# Editing a minibinder against an Acinetobacter protein

The target was the Defence against restriction A N-terminal domain-containing protein from Acinetobacter.

Target sequence, possibly a single domain: MEKFQLATLSDSHPLVNEIRDVLEKGTQQKIAFLQVDKMKKNGGVPTKDITFNFENSQTLTITLRKDGDIIKTIQNKKVIPISKVMDLDNKQEFIAGLDEIALRIKANQPKFDLARQKQKVIIPNDPAKRRKAVRVKTQENIQHLKELNQQIEEKQKVFDAKQNELQSLQDQHLQTD

Starting binder sequence: SYYERQVELYANNVDYHKRQGKPPSDDLKLRMSMFLVEFYKLVMMGASKRSRENAEKVVKALQ

Predicted complex (target, then binder):
């Protein structure tokens, strides 16, 4: 009986849960995290974005307007045209649109995995080996971040020292009358 | 920029997991760590103070 209200949309909202369930079924992947953003204006129209982060590392952002219609989708940094009307008042078409998005995400997984190989990440299919490999790679990245942070700090120190030297030379020139 | 928006989303994710009392999944942690390596290489020196603080929040959540 209660009409959909965009302002009440949250990460626990029944509509968000329904969308999550459809996407998880269609992709055969769990959503590791979702977030409903604060309301914003999209071309003057109030909207909210929902971002879904799948455990397979793909992402989906959908933009809902006040009537619950989905007007925009972003898959892995790319805006993907919506080929069907995703009107909340037509629940069958709304679900069908979500199913189409889920199938596209599922079909994209081999291409997405290939692109991730450029980052030298190899994820085994066996669940136990997969968990171990994921944890090992995460720890390697954490160590790499510590090294990068040290490099950034050293570059900042060199930059600051050169600025001080430049300032000192400028001060010497100002004292020459 | 894309990187500064994405690090904000990950920082919000960290806050979400704290509120839920559930740690991020191992897959999400890997994804955060891979993103952070790119962020530190490409953006960190020129990033806003807010974005650097967001990046540091995400790093702490991985440890």
């Amino acid at each position: 009986m209660e009409k959909f209200q965009l302002a009440t949309l949250s990460d626990s909202h029944p509509l968000v849960n329904e969308i999550r369930d459809v996407l998880e079924k269609g992709t055969q992947q769990k959503i590791a995290f979702l977030q409903v953003d604060k309301m914003k204006k999209n071309g003057g129209v109030p909207t909210k974005d929902i971002t879904f982060n799948f455990e397979n590392s793909q992402t989906l952002t959908i933009t809902l307007r006040k009537d619950g219609d989905i007007i925009k989708t972003i898959q892995n940094k790319k805006v993907i045209p919506i080929s069907k009307v995703m009107d909340l008042d037509n629940k069958q078409e709304f679900i069908a649109g979500l199913d189409e998005i889920a199938l596209r995400i599922k079909a994209n997984q081999p291409k997405f995995d290939l692109a991730r190989q450029k980052q030298k990440v190899i994820i085994p299919n066996d669940p136990a080996k997969r968990r171990k490999a994921v944890r090992v790679k995460t720890q390697e990245n954490i160590q790499h971040l510590k090294e990068l942070n040290q490099q950034i700090e050293e570059k900042q120190k060199v930059f600051d020292a050169k600025q001080n030297e430049l300032q000192s030379l400028q001060d010497q020139h100002l004292q020459t009358d | 920029s894309y990187y500064e928006r994405q690090v904000e989303l990950y920082a919000n994710n960290v806050d979400y997991h704290k509120r839920q009392g559930k740690p991020p999944s191992d897959d999400l942690k890997l994804r955060m760590s891979m993103f952070l390596v790119e962020f530190y290489k490409l953006v960190m020196m020129g990033a806003s103070k807010r974005s650097r603080e967001n990046a540091e929040k995400v790093v702490k959540a991985l440890q």

Every structure and binding effect described here was predicted by computation rather than measured.

## Helix 1 and the target strands

Step 1 was Leu9Phe + Asn13Ala, and predicted affinity increased over the starting binder. Binder Leu9 had only grazed target Phe33 and Gln35, whereas Phe9 packed against target Ala32, Phe33 and Asn53. Binder Ala13 kept the contact with target Phe33 and added Ala32. An aromatic ring beside a small nonpolar residue probably suited this hydrophobic patch. Binder Arg19 also gained a salt bridge to target Asp11, and binder Ser25 a hydrogen bond to target Glu55. Both edits were carried forward as the baseline.

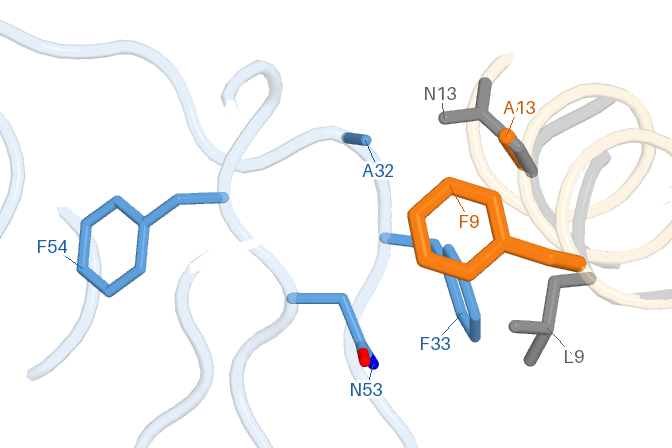
Leu9Phe + Asn13Ala near target Ala32, Phe33 and Asn53, with the old binder overlaid on the new pose, old side chains gray, new ones orange and target residues blue. Dashes in these pictures mark polar contacts in a single prediction; some don't hold up in repeat predictions, and the text doesn't count them.

## The first loop and helix 3

Step 2, Lys22Arg + Leu62Ile, was predicted to be about neutral for binding. Binder Lys22 had no stable partner, and Arg22 came near the similarly positive target Arg20. Binder Ile62 rested on target Ile142 as leucine had, suggesting that either aliphatic shape fitted. The baseline stayed.

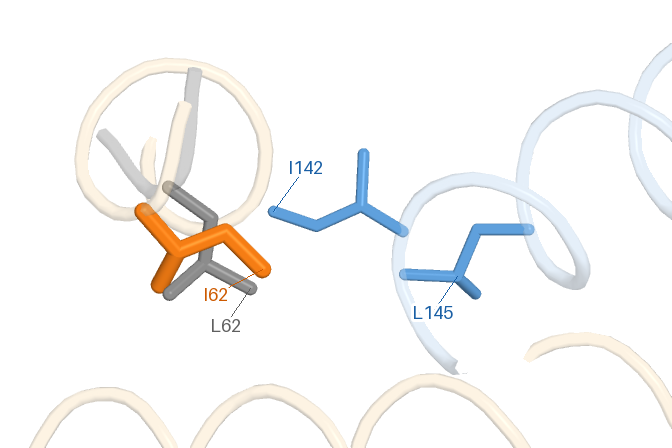
Leu62Ile beside target Ile142 and Leu145.

In step 3, Lys49Arg + Leu62Ile likely had little effect on modelled binding. Neither lysine nor arginine at binder position 49 engaged the target consistently, and binder Ile62 again met target Ile142. Neither edit was kept.

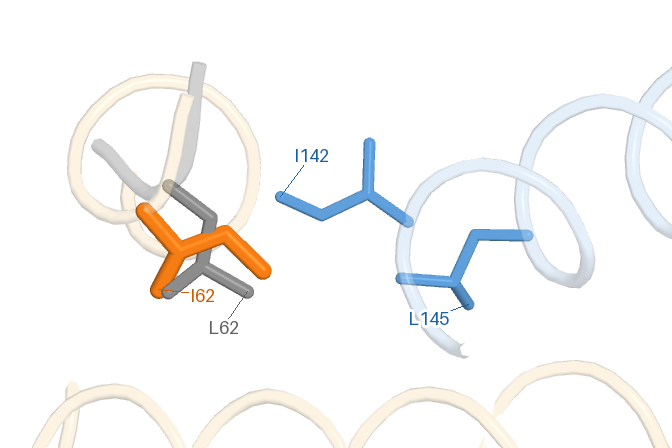
Leu62Ile with target Ile142 and Leu145.

## Helices 1 and 2

After Arg19Met + Ser33Ala in step 4, predicted affinity fell sharply. Binder Met19 could not keep the salt bridge to target Asp11. Binder Ser33 had packed against target Thr138 and Asn141 and hydrogen-bonded to the latter; alanine, lacking the hydroxyl, only skimmed them. The bond from binder Ser25 to target Glu55 also disappeared. Any of these polar losses could have contributed, and the pair was dropped.

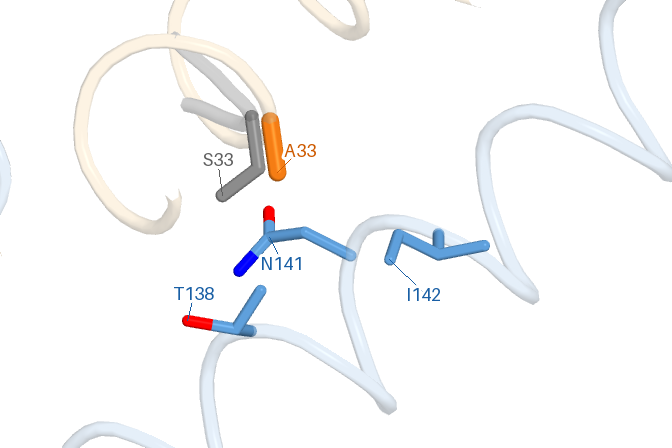
Ser33Ala near target Thr138, Asn141 and Ile142.

Step 5, Phe9Gln + Arg31Leu, was detrimental to computed binding. Binder Gln9 replaced the ring's packing with light contact against target Phe33 and Gln35. Binder Leu31 removed a positive charge near target Arg116 but gave up arginine's packing against target Glu55. Lost packing apparently outweighed any relief from repulsion, and the baseline stood.

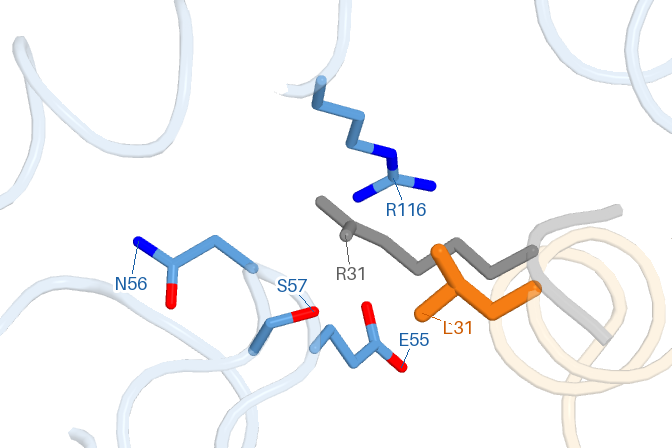
Arg31Leu near target Glu55, Ser57 and Arg116.

According to the model, Tyr16Phe + Lys41Arg in step 6 likely left binding about unchanged. Binder Phe16 lost tyrosine's hydrogen bond to target Arg20 but still lay against target Asp11, Phe33 and Leu34, so the ring seemed more important than the hydroxyl here. Binder Arg41 met target Leu148 more loosely than lysine had. The edits were not retained.

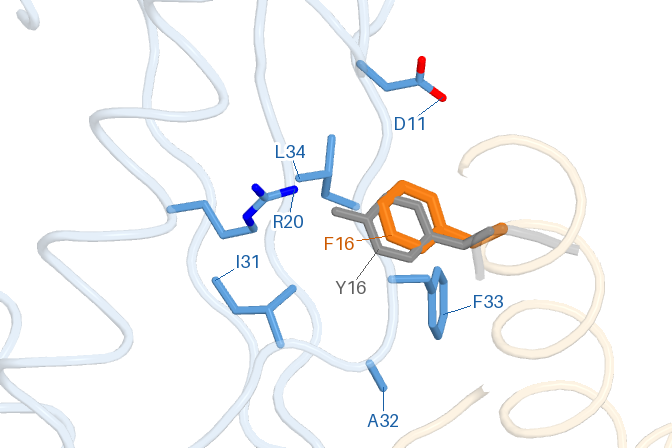
Tyr16Phe among target Asp11, Arg20, Phe33 and Leu34.

## The first loop and its flanking helices

With Lys22Arg + Pro24Leu in step 7, predicted affinity rose. Unlike lysine, binder Arg22 formed a salt bridge with target Glu24 and packed against target Arg20, despite the nearby positive charges of that residue and target Lys30. Binder Gln20 gained a hydrogen bond to the backbone of target Asp11. Binder position 24 had no lasting contact before or after. Since Arg22 had made no such bridge in step 2, replacing proline may have let the loop settle differently, though Pro24Leu was never tested alone. Both edits joined the baseline.

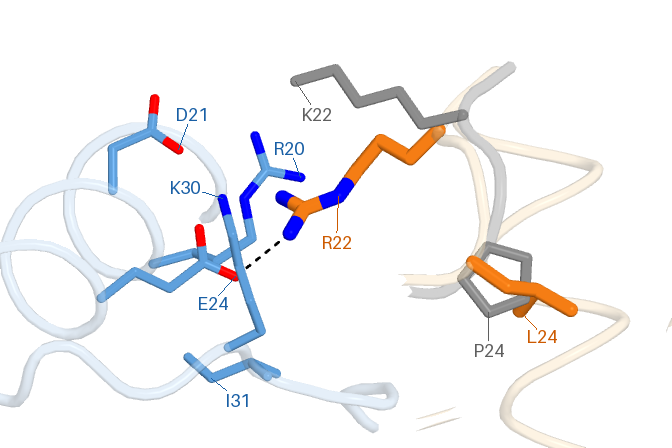
Lys22Arg + Pro24Leu with target Arg20, Glu24 and Lys30.

Step 8, Phe9Ser + Leu30Phe, was strongly detrimental to predicted binding. Binder Ser9 traded packing against target Ala32, Phe33 and Asn53 for a hydrogen bond to target Gln35. Binder Phe30 kept leucine's contacts with target Val134 and Lys137 and also reached target Ile123. Losing the ring at position 9 seemed the likelier cause, although extra bulk at 30 could not be excluded. Both edits were discarded.

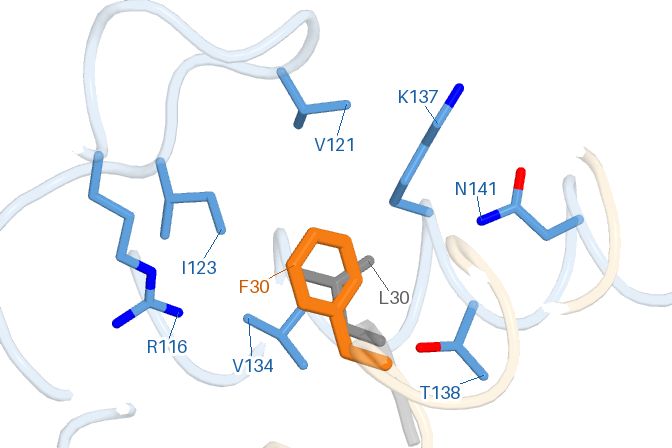
Leu30Phe among target Ile123, Val134 and Lys137.

In step 9, Ser25Tyr + Leu30Glu likely diminished modelled binding by a wide margin. Binder Tyr25 leaned on target Lys30 instead of hydrogen-bonding to target Glu55. Binder Glu30 gained a backbone hydrogen bond with target Thr138, but lost target Lys137 and brought charge to a hydrophobic contact with target Val134. Binder Arg22 also lost its salt bridge, suggesting a displaced loop. The baseline was kept.

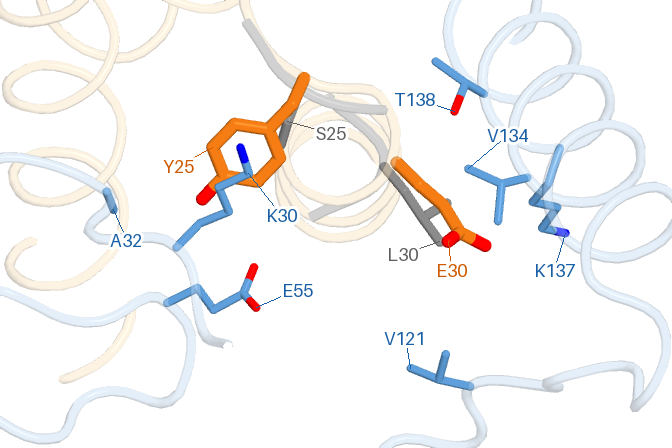
Ser25Tyr + Leu30Glu near target Lys30, Glu55, Val134 and Thr138.

Following Tyr16Phe + Ser25Asp in step 10, predicted affinity dropped steeply. Binder Phe16 still packed but lost the hydrogen bond to target Arg20. Binder Asp25 lost the bond to target Glu55, which may have repelled it, and binder Arg22 left target Arg20 and Glu24. Tyr16Phe had been tolerated in step 6, on the earlier baseline, so Ser25Asp was the stronger suspect. Neither was adopted.

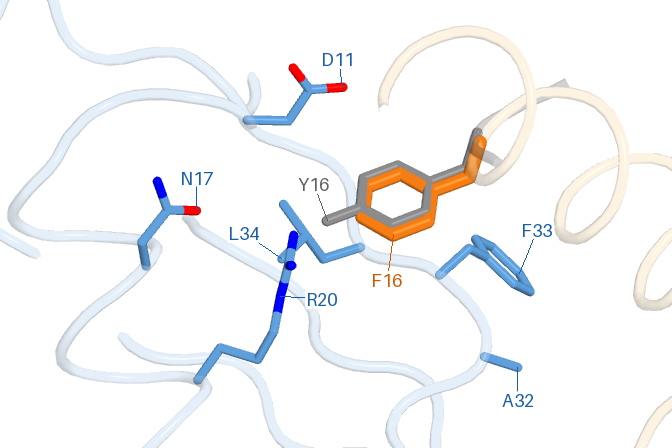
Tyr16Phe beside target Asp11, Arg20, Phe33 and Leu34.

## Along the two helical faces

Step 11, Gln6Glu + Tyr40Glu, was very detrimental to computed binding. Binder Gln6 had only brushed target Ser57, while Glu6 formed a salt bridge with target Arg116. Binder Tyr40, however, had spanned target Leu145, Leu148, Asn149 and Ile152, and Glu40 reached only the leucines. Binder Val37 and Met45 also lost packing there. A carboxylate on this largely hydrophobic helix face probably cost more than the bridge returned. The pair was rejected.

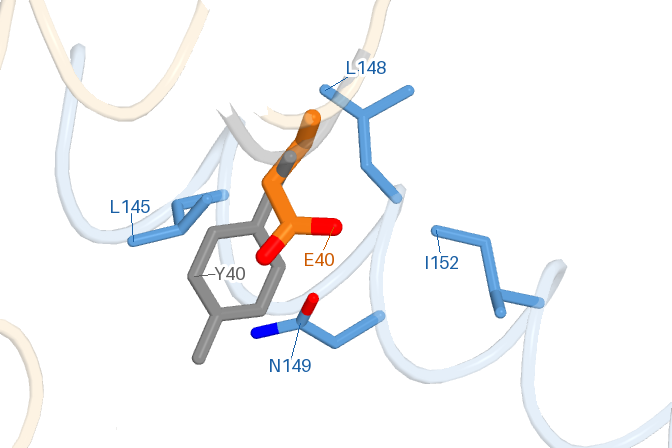
Tyr40Glu against target Leu145, Leu148, Asn149 and Ile152.

The model indicated that His17Phe + Gln20His, step 12, likely weakened binding greatly. Binder Phe17 packed against target Ala32 and Phe33 but could not reproduce histidine's hydrogen bond to the Ala32 backbone. Binder His20 lost glutamine's bonds to target Arg20 and the target Asp11 backbone. Binder Phe9 exchanged target Ala32 for Thr51, suggesting that helix 1 shifted without these polar anchors. The baseline remained.

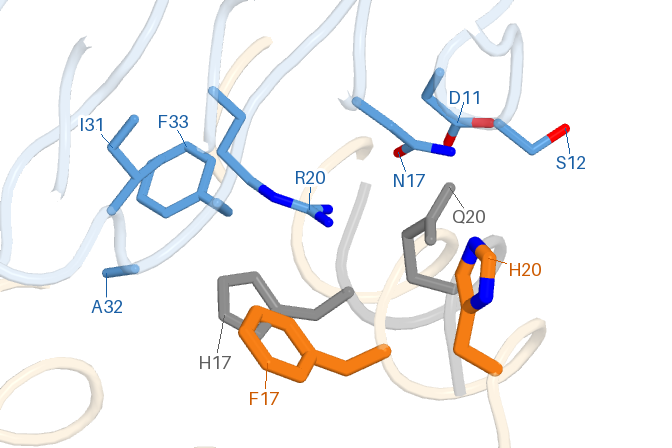
His17Phe + Gln20His near target Asp11, Arg20, Ala32 and Phe33.

## The loop and helix 2

After Ser25Ala + Ser33Gly in step 13, predicted affinity decreased. Removing the hydroxyls broke the hydrogen bonds from binder Ser25 to target Glu55 and from binder Ser33 to target Asn141. Glycine may also have loosened helix 2. The effects could not be separated, and both edits were dropped.

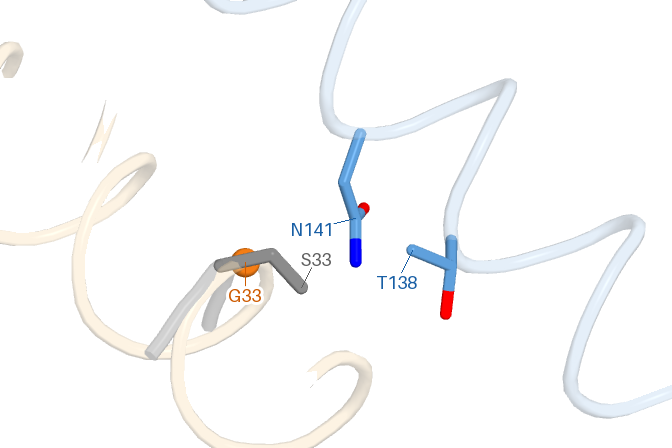
Ser33Gly beside target Thr138 and Asn141.

Step 14, Met34Leu + Glu38Arg, was roughly neutral for predicted binding. Binder Leu34 packed against target Gln119 and Val121 just as methionine had, consistent with a site accepting either nonpolar chain. Binder position 38 went from no regular contact to a glancing one with target Gln119. The baseline did not change.

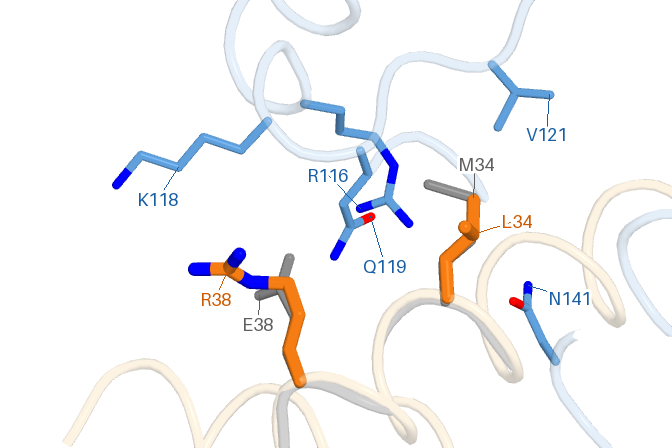
Met34Leu + Glu38Arg near target Gln119 and Val121.

In step 15, Arg22Val + Arg31Pro likely reduced modelled binding. Binder Val22 lost the bridge to target Glu24 and the packing against target Arg20. Binder Arg31 had lain along target Glu55 and Asn56, hydrogen-bonding to the Glu55 backbone, whereas Pro31 scarcely reached target Arg116. Proline, lacking a backbone NH, could also have strained the helix. Neither edit was carried forward.

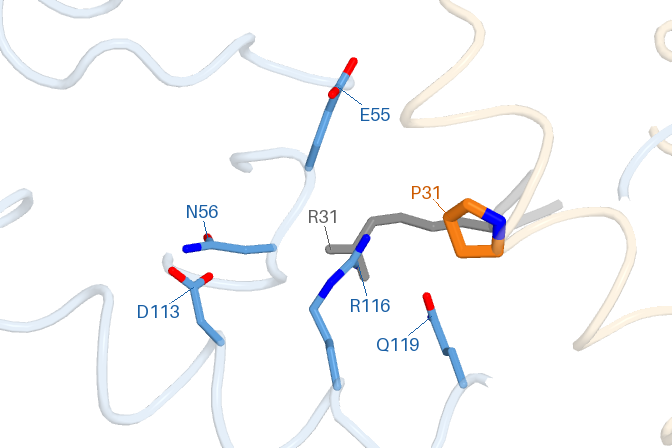
Arg31Pro near target Glu55, Asn56 and Arg116.

## Helix 1 around Ala13

With Phe9Glu + Ala13Ile in step 16, predicted affinity fell far below the baseline. Binder Glu9 retained target Phe33 but lost target Ala32 and Asn53. Binder Ile13 touched target Phe33 in addition to alanine's partner, target Ala32. Charge on this patch, crowding by the branched side chain, or both could have been responsible. The edits were set aside.

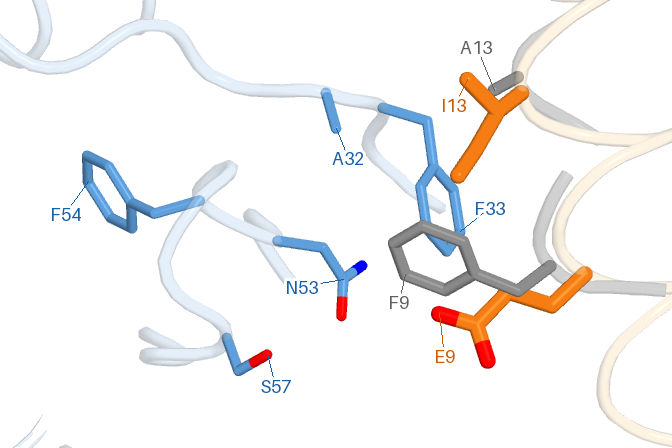
Phe9Glu + Ala13Ile against target Ala32, Phe33 and Asn53.

Step 17, Ala13Gly + Gln20Phe, was highly detrimental to computed binding. Without its methyl group, binder position 13 no longer packed against target Ala32. Binder Phe20 could not make glutamine's hydrogen bonds to target Asp11 and Arg20. Helix 1 contacts rearranged much as in step 12, hinting that Gln20 helped hold it in place. The pair was not kept.

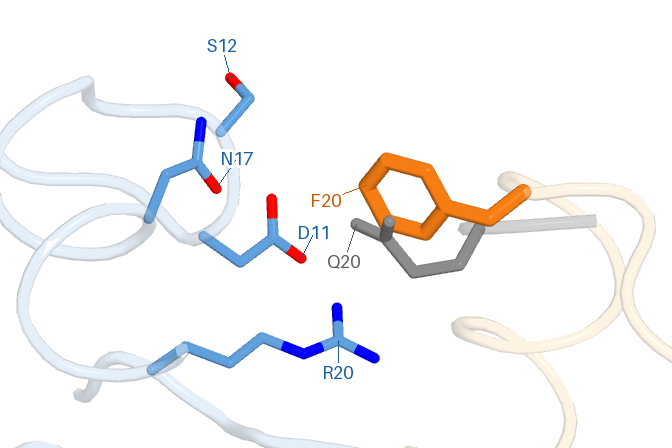
Gln20Phe near target Asp11 and Arg20.

## The whole interface

The best design carried Leu9Phe + Asn13Ala + Lys22Arg + Pro24Leu. Its predicted binding was far better than the start's, and its interface was modelled with confidence.

Final sequence: SYYERQVEFYANAVDYHKRQGRPLSDDLKLRMSMFLVEFYKLVMMGASKRSRENAEKVVKALQ

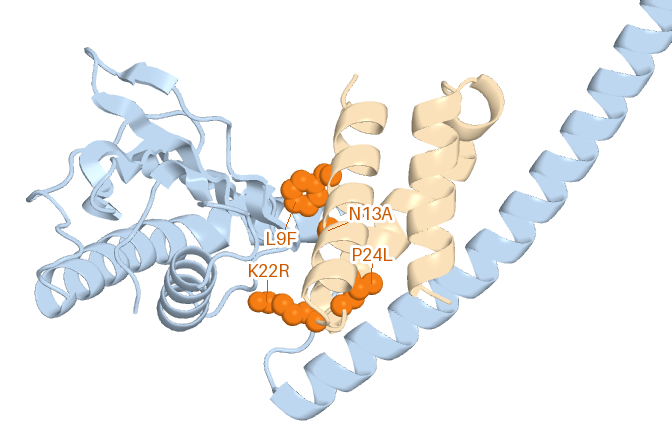
The final complex, with the target pale blue, the binder pale orange and side chains that differ from the start as orange spheres.

Because edits came in pairs, preferences at single positions remained inferences. Against the target strand around Ala32 and Phe33, the predictions favored aromatic rings at binder positions 9 and 16, with a small alanine at 13. Around that patch they favored polar anchors: binder His17 to the target Ala32 backbone, binder Arg19 and Gln20 to target Asp11, binder Arg22 (accompanied by Leu24) to target Glu24, and binder Ser25 and Arg31 to target Glu55.

Along the target helix, they favored nonpolar binder Leu30 against target Val134, the binder Ser33 hydroxyl at target Asn141, and binder Tyr40 across target Leu145, Leu148 and Ile152. Similar nonpolar residues were tolerated at binder positions 34 and 62. The predictions disfavored pairs that put polar or charged residues at binder positions 9, 30 or 40, replaced the polar anchors, or introduced glycine or proline into the contacting helices.